The target is the bacterial small ribosomal subunit protein bS6.

Target sequence: MRTYETVLIVNPQIVGDEYTAVIEKFKGVLTDQNAEILKVDEWGTKRLAYPVKKCEQGTYVLINFNAENVVIKEFERRMRLDDAVIKFQTLILENGLEEVAEAEESVEEAEEGATEEKADE

Starting minibinder sequence: GKVKELKVKYSYEEKEDYVKINFDAYFKYEKDGEYKYLYYSEEMRIKKEKGESLEKVLKRGLRQYIRMALVQIQ

A model of the two together, with the target as the first chain:
């Protein structure tokens, strides 16, 4: 049992009840396999840096959940097969923390700041 | 892909219930044995939670922005 974070990008043409159905479908894929959903954050429709599956925008959804490793294989298989999902990525949260920012960025001025940061991973 | 270089610029405006953040970043990453580049600009509105410091809001916004970029370079 580990904590995971999946971000998926939904085709922006999918709106309203159809969009809701996509979200509920993937929540169901997790819960049917005894995963525990911790959080679902809907980040809304955003412009993509480059087209993904010919979409210039995408609707971002974040799901945090606890699951056995075998659940991830099926969850990602289902997302890969669904035309509504144009891209996704799943990461392991080693500490299970929701809001730990690993960013090196800080703001020295409270009202307005511009900071450049270089990272090598 | 694996991120090799990241340059982020941002500005923000603190509001009563949220912080509006304009991110502008350049990502150099490795995929399939080649270096590739992503330039990504986004305006975000990050809701403030009760008692939450501005620093925490900015870090949470940056994390979200980075995740939005990383899923695109996957």
């Amino acid at each position: 049992m580990r904590t995971y974070e999946t971000v998926l990008i939904v085709n922006p043409q999918i709106v309203g009840d159809e969009y809701t159905a996509v979200i509920e479908k993937f929540k169901g894929v997790l819960t049917d396999q005894n995963a525990e959903i911790l959080k679902v954050d809907e980040w809304g429709t955003k412009r993509l840096a480059y087209p993904v599956k010919k979409c210039e925008q995408g609707t971002y959804v974040l799901i945090n959940f606890n699951a056995e490793n075998v659940v991830i294989k099926e969850f990602e298989r289902r997302m890969r097969l669904d035309d509504a999902v144009i891209k996704f990525q799943t990461l392991i949260l080693e500490n299970g923390l929701e809001e730990v920012a690993e960013a090196e960025e800080s703001v020295e001025e409270a009202e307005e700041g511009a900071t450049e940061e270089k990272a090598d991973e | 892909g694996k991120v090799k270089e990241l340059k982020v610029k941002y500005s923000y405006e603190e509001k009563e219930d949220y912080v509006k953040i304009n991110f502008d970043a350049y990502f150099k990453y490795e995929k399939d044995g080649e270096y590739k580049y992503l330039y990504y600009s986004e305006e975000m509105r990050i809701k403030k939670e009760k008692g939450e410091s501005l620093e925490k809001v900015l870090k949470r916004g940056l994390r979200q922005y980075i995740r939005m970029a990383l899923v695109q370079i996957q």

All structures and effects described here come from comparing computed models, and none is measured.

The first step combines D32E, Y39E and Q72N, and the predicted effect on binding is unfavorable. Gln72, on the binder's helix, rests against the target's Leu48 and Tyr50 and hydrogen-bonds with Ala49, Tyr50 and Tyr60. The shorter Asn keeps those bonds but gives up that packing for contact with Ala49, which may explain the decline. Binder position 32 has no lasting contact and Tyr39 only grazes the target, though neither substitution can be ruled out. The starting design is kept.

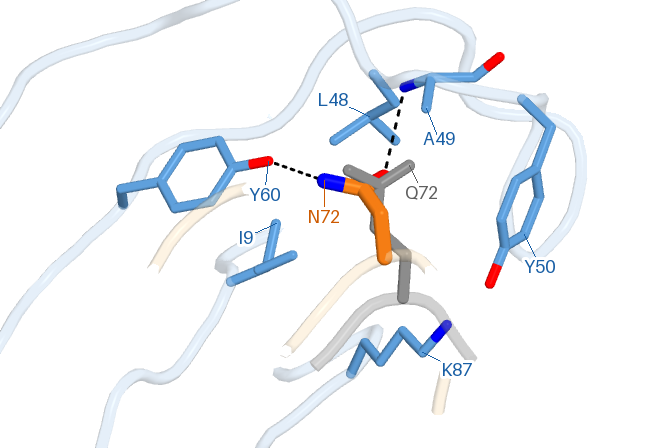
Q72N, with the old side chain in gray, the new one in orange, and target residues including Leu48, Ala49, Tyr50 and Tyr60 in blue. Throughout, dashed lines are the polar contacts of just the one model drawn; some don't hold up in repeat predictions, and the text doesn't count them.

With V8S, E43F and R60E, the binder is predicted to bind about as before. Position 8 skims the target's C-terminal tail as either Val or Ser, and position 43 stays in marginal contact with target Lys46. The new Glu60 brings a like charge near target Asp41, while binder Glu42 gains a hydrogen bond to the backbone of target Arg47. These effects may be small or may cancel, and the starting design remains the best design so far.

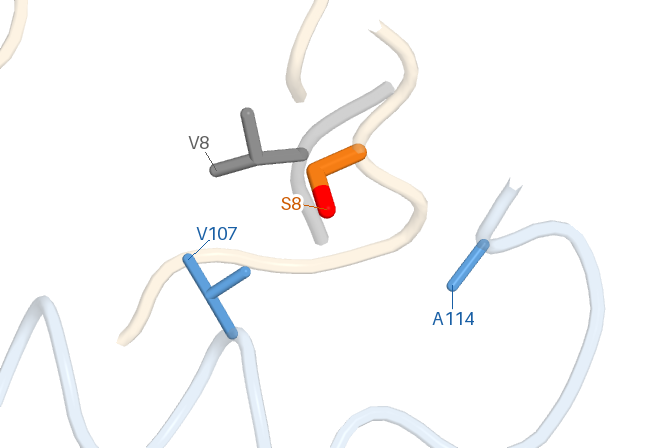
V8S near target Val107 and Ala114, with the old binder laid onto the new pose.

For the binder in complex with the target, R67H with Q72T is modelled as a strongly affinity-reducing change. Binder Arg67 ordinarily forms a salt bridge with target Glu5, hydrogen-bonds to Gln89 and lies against Val7, Trp43 and Leu91. His and Thr are both shorter than the residues they replace and may fall short of the old partners. The variant cannot be placed reliably on the target, so its contacts are unknown, and it is dropped.

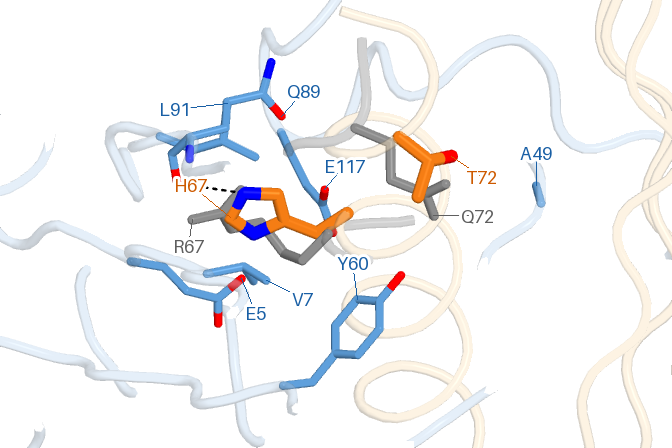
R67H and Q72T among target Glu5, Val7, Ala49, Tyr60, Gln89 and Leu91.

Pairing V8I with Q74W has a favorable predicted effect. Ile8, in the binder's first strand, forms a backbone-to-backbone hydrogen bond with target Glu108, where Val only brushes the tail. At the binder's C-terminus, Trp74 does what Gln does, contacting target Gln89 and bonding to Lys87 through its backbone. The pose shifts, and binder Val71 now also meets Lys87. Neither substitution can be credited alone, and both enter the best design so far.

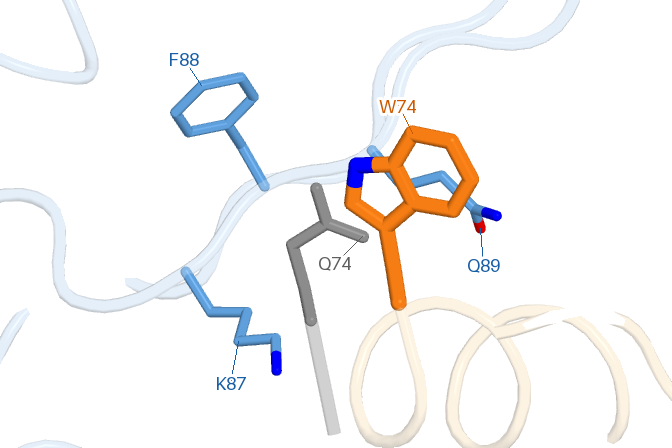
Q74W beside target Lys87, Phe88 and Gln89.

Carrying I8V, M68I, Q72D and W74Q, the binder is expected to bind far less readily. This step undoes both recent substitutions and alters the helix, where Met68 lies against target Trp43, Lys46 and Tyr60. A branched Ile may fit that surface less well than a flexible Met, and Asp72 puts a short, charged group in place of a neutral amide. No dependable model of the complex emerges to test these ideas, and nothing is retained.

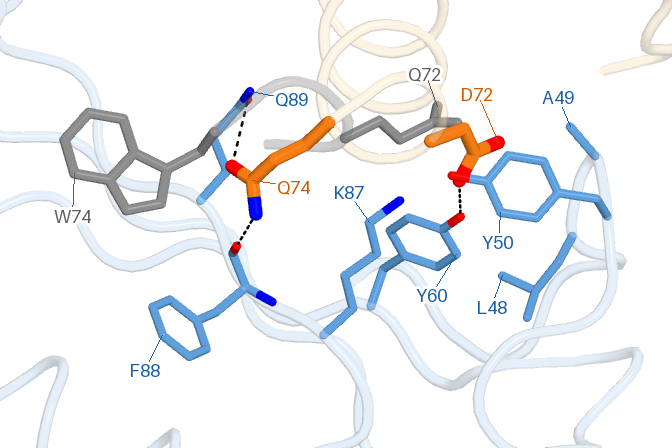
Q72D and W74Q with target Leu48, Ala49, Tyr50, Tyr60, Lys87 and Gln89.

The Y10R, E42R and V71A variant is computed to reduce affinity. Binder Val71 sits among target Val7, Ile9, Tyr60, Lys87, Phe88 and Gln89, a patch of sheet that the smaller Ala hardly reaches. The neighboring Gln72 also loses its hydrogen bond to target Tyr60. Arg10 gains a salt bridge with target Glu109 and backbone bonds nearby, and Arg42 leans on target Arg47. The lost packing at position 71 plausibly outweighs these gains, and the variant is set aside.

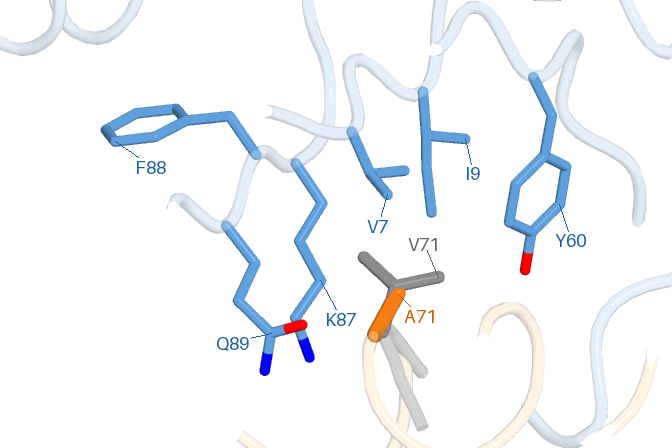
V71A facing target Val7, Ile9, Tyr60, Lys87, Phe88 and Gln89.

For I8V together with Q72N, the prediction is strongly unfavorable. Val8 loses the backbone hydrogen bond to target Glu108. Asn72 again keeps its polar links to the target and adds a backbone bond to Lys87, but no longer rests against Leu48 and Tyr50. Both Asn72 variants thus suggest that hydrogen bonds alone do not replace the reach of Gln, although neither tests that substitution by itself. Ile8 and Gln72 stay.

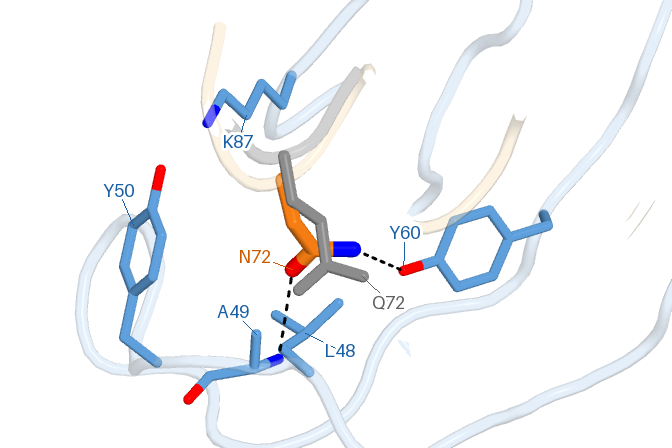
Q72N near target Leu48, Ala49, Tyr50, Tyr60 and Lys87, with the old binder laid onto the new pose.

Given I8T, Y10F and L38R, the binder is predicted to engage the target much less readily. Thr8 lacks the backbone bond to target Glu108, while Phe10 settles against target Ala110. In the binder's third strand, Leu38 covers target Ala49 and Tyr50, whereas Arg keeps only Tyr50, so a compact nonpolar side chain may suit this loop better. Binder Arg67 also loses its bond to the backbone of target Gln89. The causes cannot be separated, and all three substitutions are discarded.

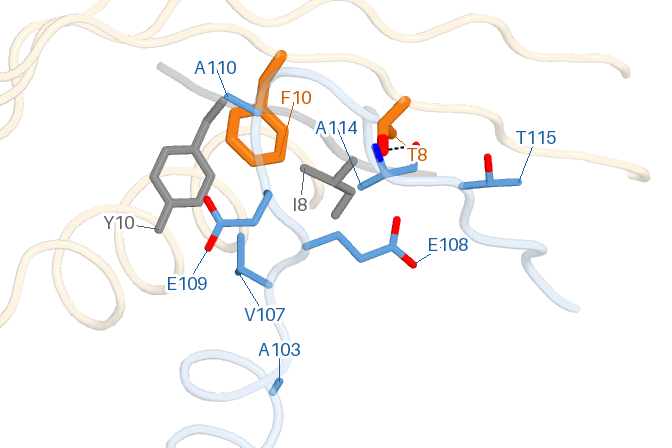
Y10F and I8T alongside target Val107, Glu108, Glu109 and Ala110.

In the complex, the combination of Q64I, Q72M and W74L is predicted to lower affinity sharply. Beforehand, binder Gln64 contacts target Trp43, and binder Trp74 contacts target Gln89. Met72 has roughly the length of Gln but lacks the amide that bonds to target Ala49 and Tyr60, so length alone may be insufficient. This is only a chemical inference, since the variant's placement is too uncertain to read contacts from. The best design so far is unchanged.

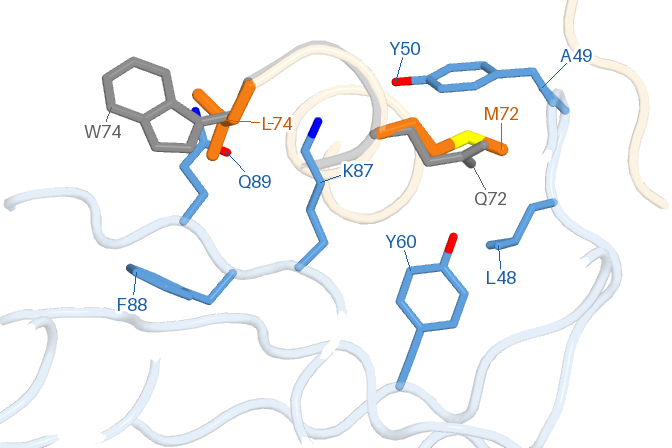
Q72M and W74L near target Leu48, Tyr50, Tyr60, Lys87 and Gln89, with the variant laid onto the earlier design's pose.

Q64R and R67L together are computed to be unfavorable for binding. Arg64 keeps the contact with target Trp43 and adds a salt bridge to Asp41. Leu67 also touches Trp43, but gives up Arg's salt bridge to target Glu5, its hydrogen bonds to Gln89 and its packing against Val7 and Leu91. As the pose shifts, binder Val71 draws away from target Lys87 and Gln89. In this background the losses appear to exceed the gains, and the pair is not adopted.

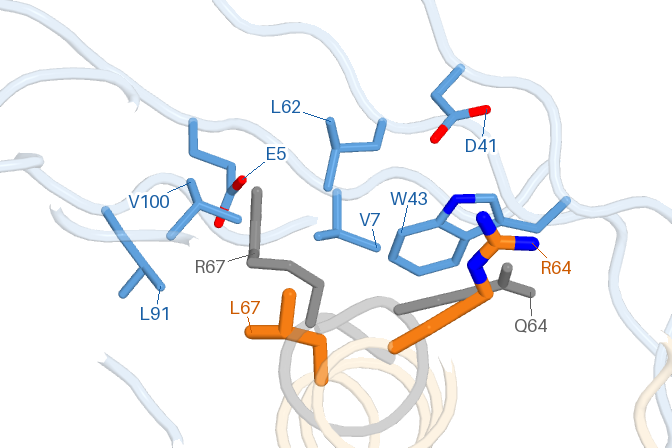
R67L and Q64R with target Glu5, Val7, Asp41, Trp43 and Leu91.

With L6A, K15Y and Q64R, the binder is now expected to bind more readily. Arg64 again pairs with target Asp41 while lying against Trp43, this time with binder Arg67 in place. Its long, positively charged side chain suits an aromatic ring next to an acid, making it a plausible contributor. Ala6 loses Leu's contact with target Ala103, and position 15 has no stable contact, though either could act indirectly. All three substitutions are carried forward.

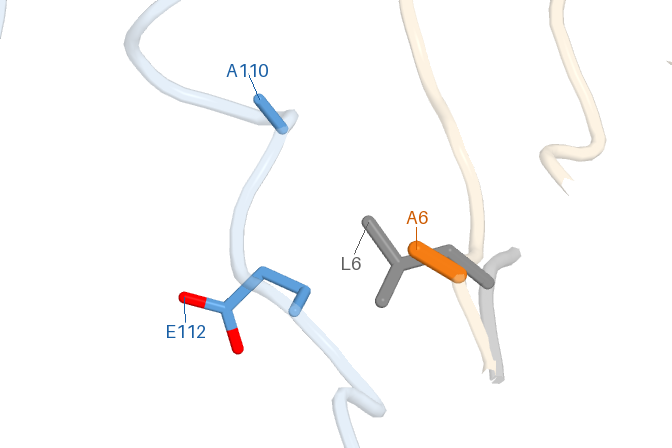
L6A with target Ala110 and Glu112, the old binder being laid onto the new pose.

The variant bearing G1Q, A6I, K7Y and L58I is modelled as affinity-reducing. None of the new residues holds a contact with the target, and of the old ones only Lys7 grazes it, at Thr115. The pose moves, costing binder Arg67 its bond to the backbone of target Gln89 while binder Tyr40 gains one to the backbone of target Arg47. The contacts do not clearly explain the result, and the substitutions are left behind.

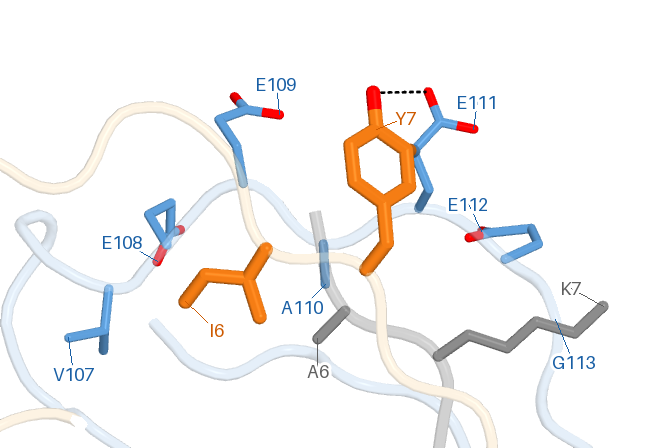
A6I and K7Y beside the target stretch from Val107 to Gly113.

For K2R, E42Q, R67L and W74Q, the computed effect is favorable. Gln42 settles against target Lys46, which Glu only brushes. Arg2 makes no lasting contact, and Gln74 keeps the same partners as Trp. Leu67 again retains only target Trp43, but this time binder Val71 keeps its packing. Binder Tyr40 engages target Arg47 and Leu48, as in the earlier Leu67 variant, and binder Ile66 reaches target Val107. Arg67 therefore appears dispensable in some backgrounds, although no single substitution is shown to cause the gain. This becomes the best design so far.

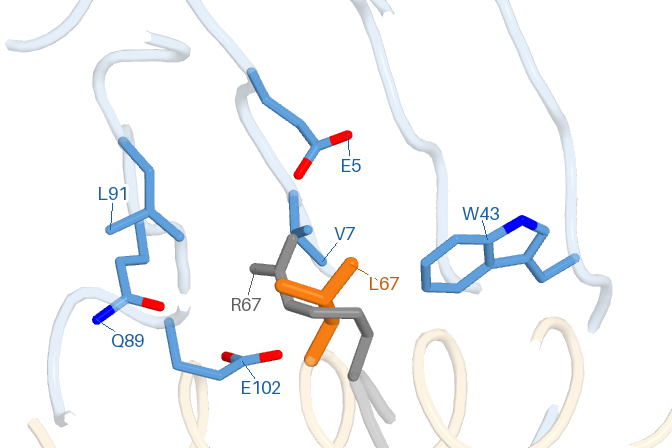
R67L among target Glu5, Val7, Trp43, Gln89 and Leu91.

After R2K, Y10I and F23Y, the binder is predicted to bind much as it did. Positions 2 and 23 have no stable contact with the target in either form, and position 10 only skims the tail around Thr115. Binder Ile66 loses target Val107 at little apparent cost, which suggests that this contact is minor. The substitutions are not taken up.

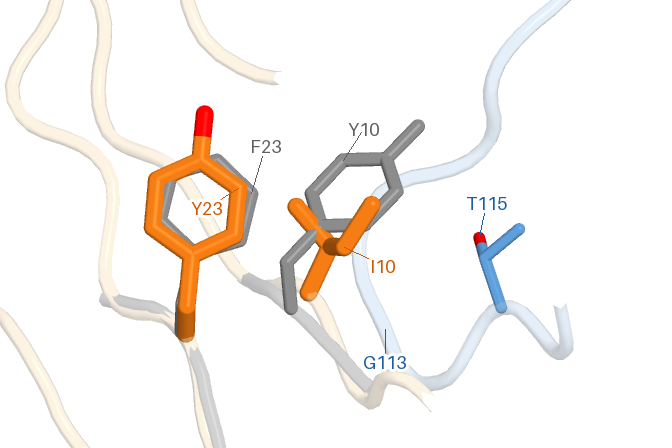
Y10I and F23Y with target Gly113 and Thr115, the old binder being laid onto the new pose.

For the complex, R2Y, Y10V, S41M and V71S amount to a large predicted loss of affinity. The first three positions make little or no contact, which points toward position 71. Ser hydrogen-bonds to target Tyr60 and, through its backbone, to Lys87, but loses Val's packing against Val7, Ile9 and their neighbors. Binder Met68 and Gln74 lose backbone bonds as well. As with Ala, a small side chain seems to leave this largely nonpolar patch unfilled, and the variant is dropped.

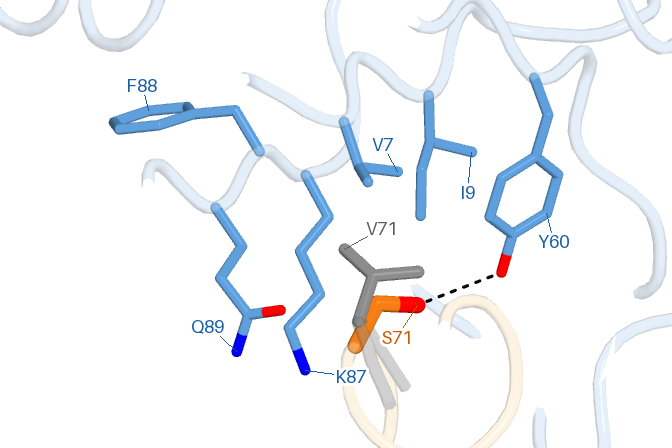
V71S facing target Val7, Ile9, Tyr60, Lys87, Phe88 and Gln89.

I66L with Q72D is predicted to be highly unfavorable. Leu66 lacks Ile's contact with target Val107, a loss tolerated earlier. Asp72 still bonds to target Ala49 and Tyr50, but loses the packing against Leu48 and the hydrogen bond to Tyr60. That tyrosine also loses its bond to binder Met68 and its contact with binder Val71. The short, charged Asp is the likelier cause, and neither substitution is kept.

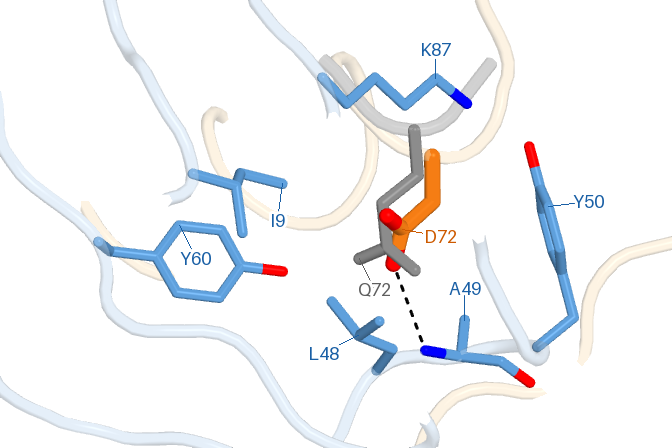
Q72D with target Ile9, Leu48, Ala49, Tyr50, Tyr60 and Lys87.

The best design overall differs from the start by K2R, L6A, V8I, K15Y, E42Q, Q64R and R67L. It is predicted to bind far better than the starting design, and its interface is modelled with confidence.

Final sequence: GRVKEAKIKYSYEEYEDYVKINFDAYFKYEKDGEYKYLYYSQEMRIKKEKGESLEKVLKRGLRRYILMALVQIQ

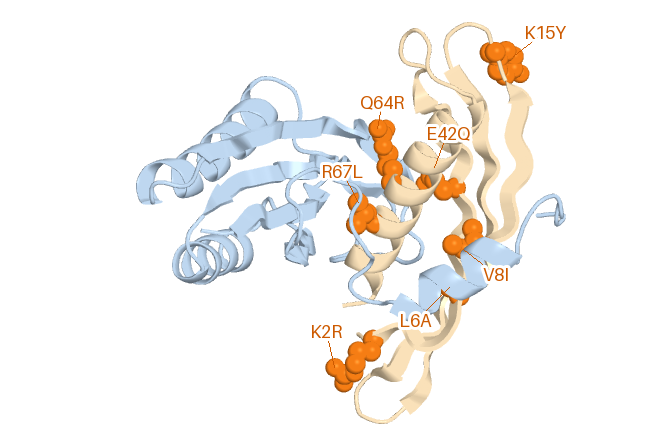
The whole final complex, with the target in pale blue, the binder in pale orange and the side chains that differ from the start as orange spheres.

The predictions favor a binder whose helix lies across the target's sheet, anchored by Val71 and Gln72. Position 71 appears to need a nonpolar side chain large enough to fill the patch around target Val7, Ile9 and Tyr60. Position 72 appears to need both the length and the neutral amide of Gln, to lie against target Leu48 and Tyr50 while bonding to Ala49 and Tyr60. Every variant with Ala or Ser at 71, or with Asn, Thr, Asp or Met at 72, fares worse, so these are best avoided, though each comes with other substitutions.

Around that core, the favored design covers target Trp43 with Arg64, Leu67 and Met68, and pairs Arg63 with target Glu5. Arg64 can also reach target Asp41, although that salt bridge is not evident in the final model, and position 67 accepts Arg or Leu depending on the rest of the sequence. On the binder's third strand, nonpolar Leu38, aromatic Tyr40 and neutral Gln42 follow the target from Lys46 to Tyr50. Contacts with the target's acidic tail vary from pose to pose, and the predictions give no reason to trade packing on the sheet for them.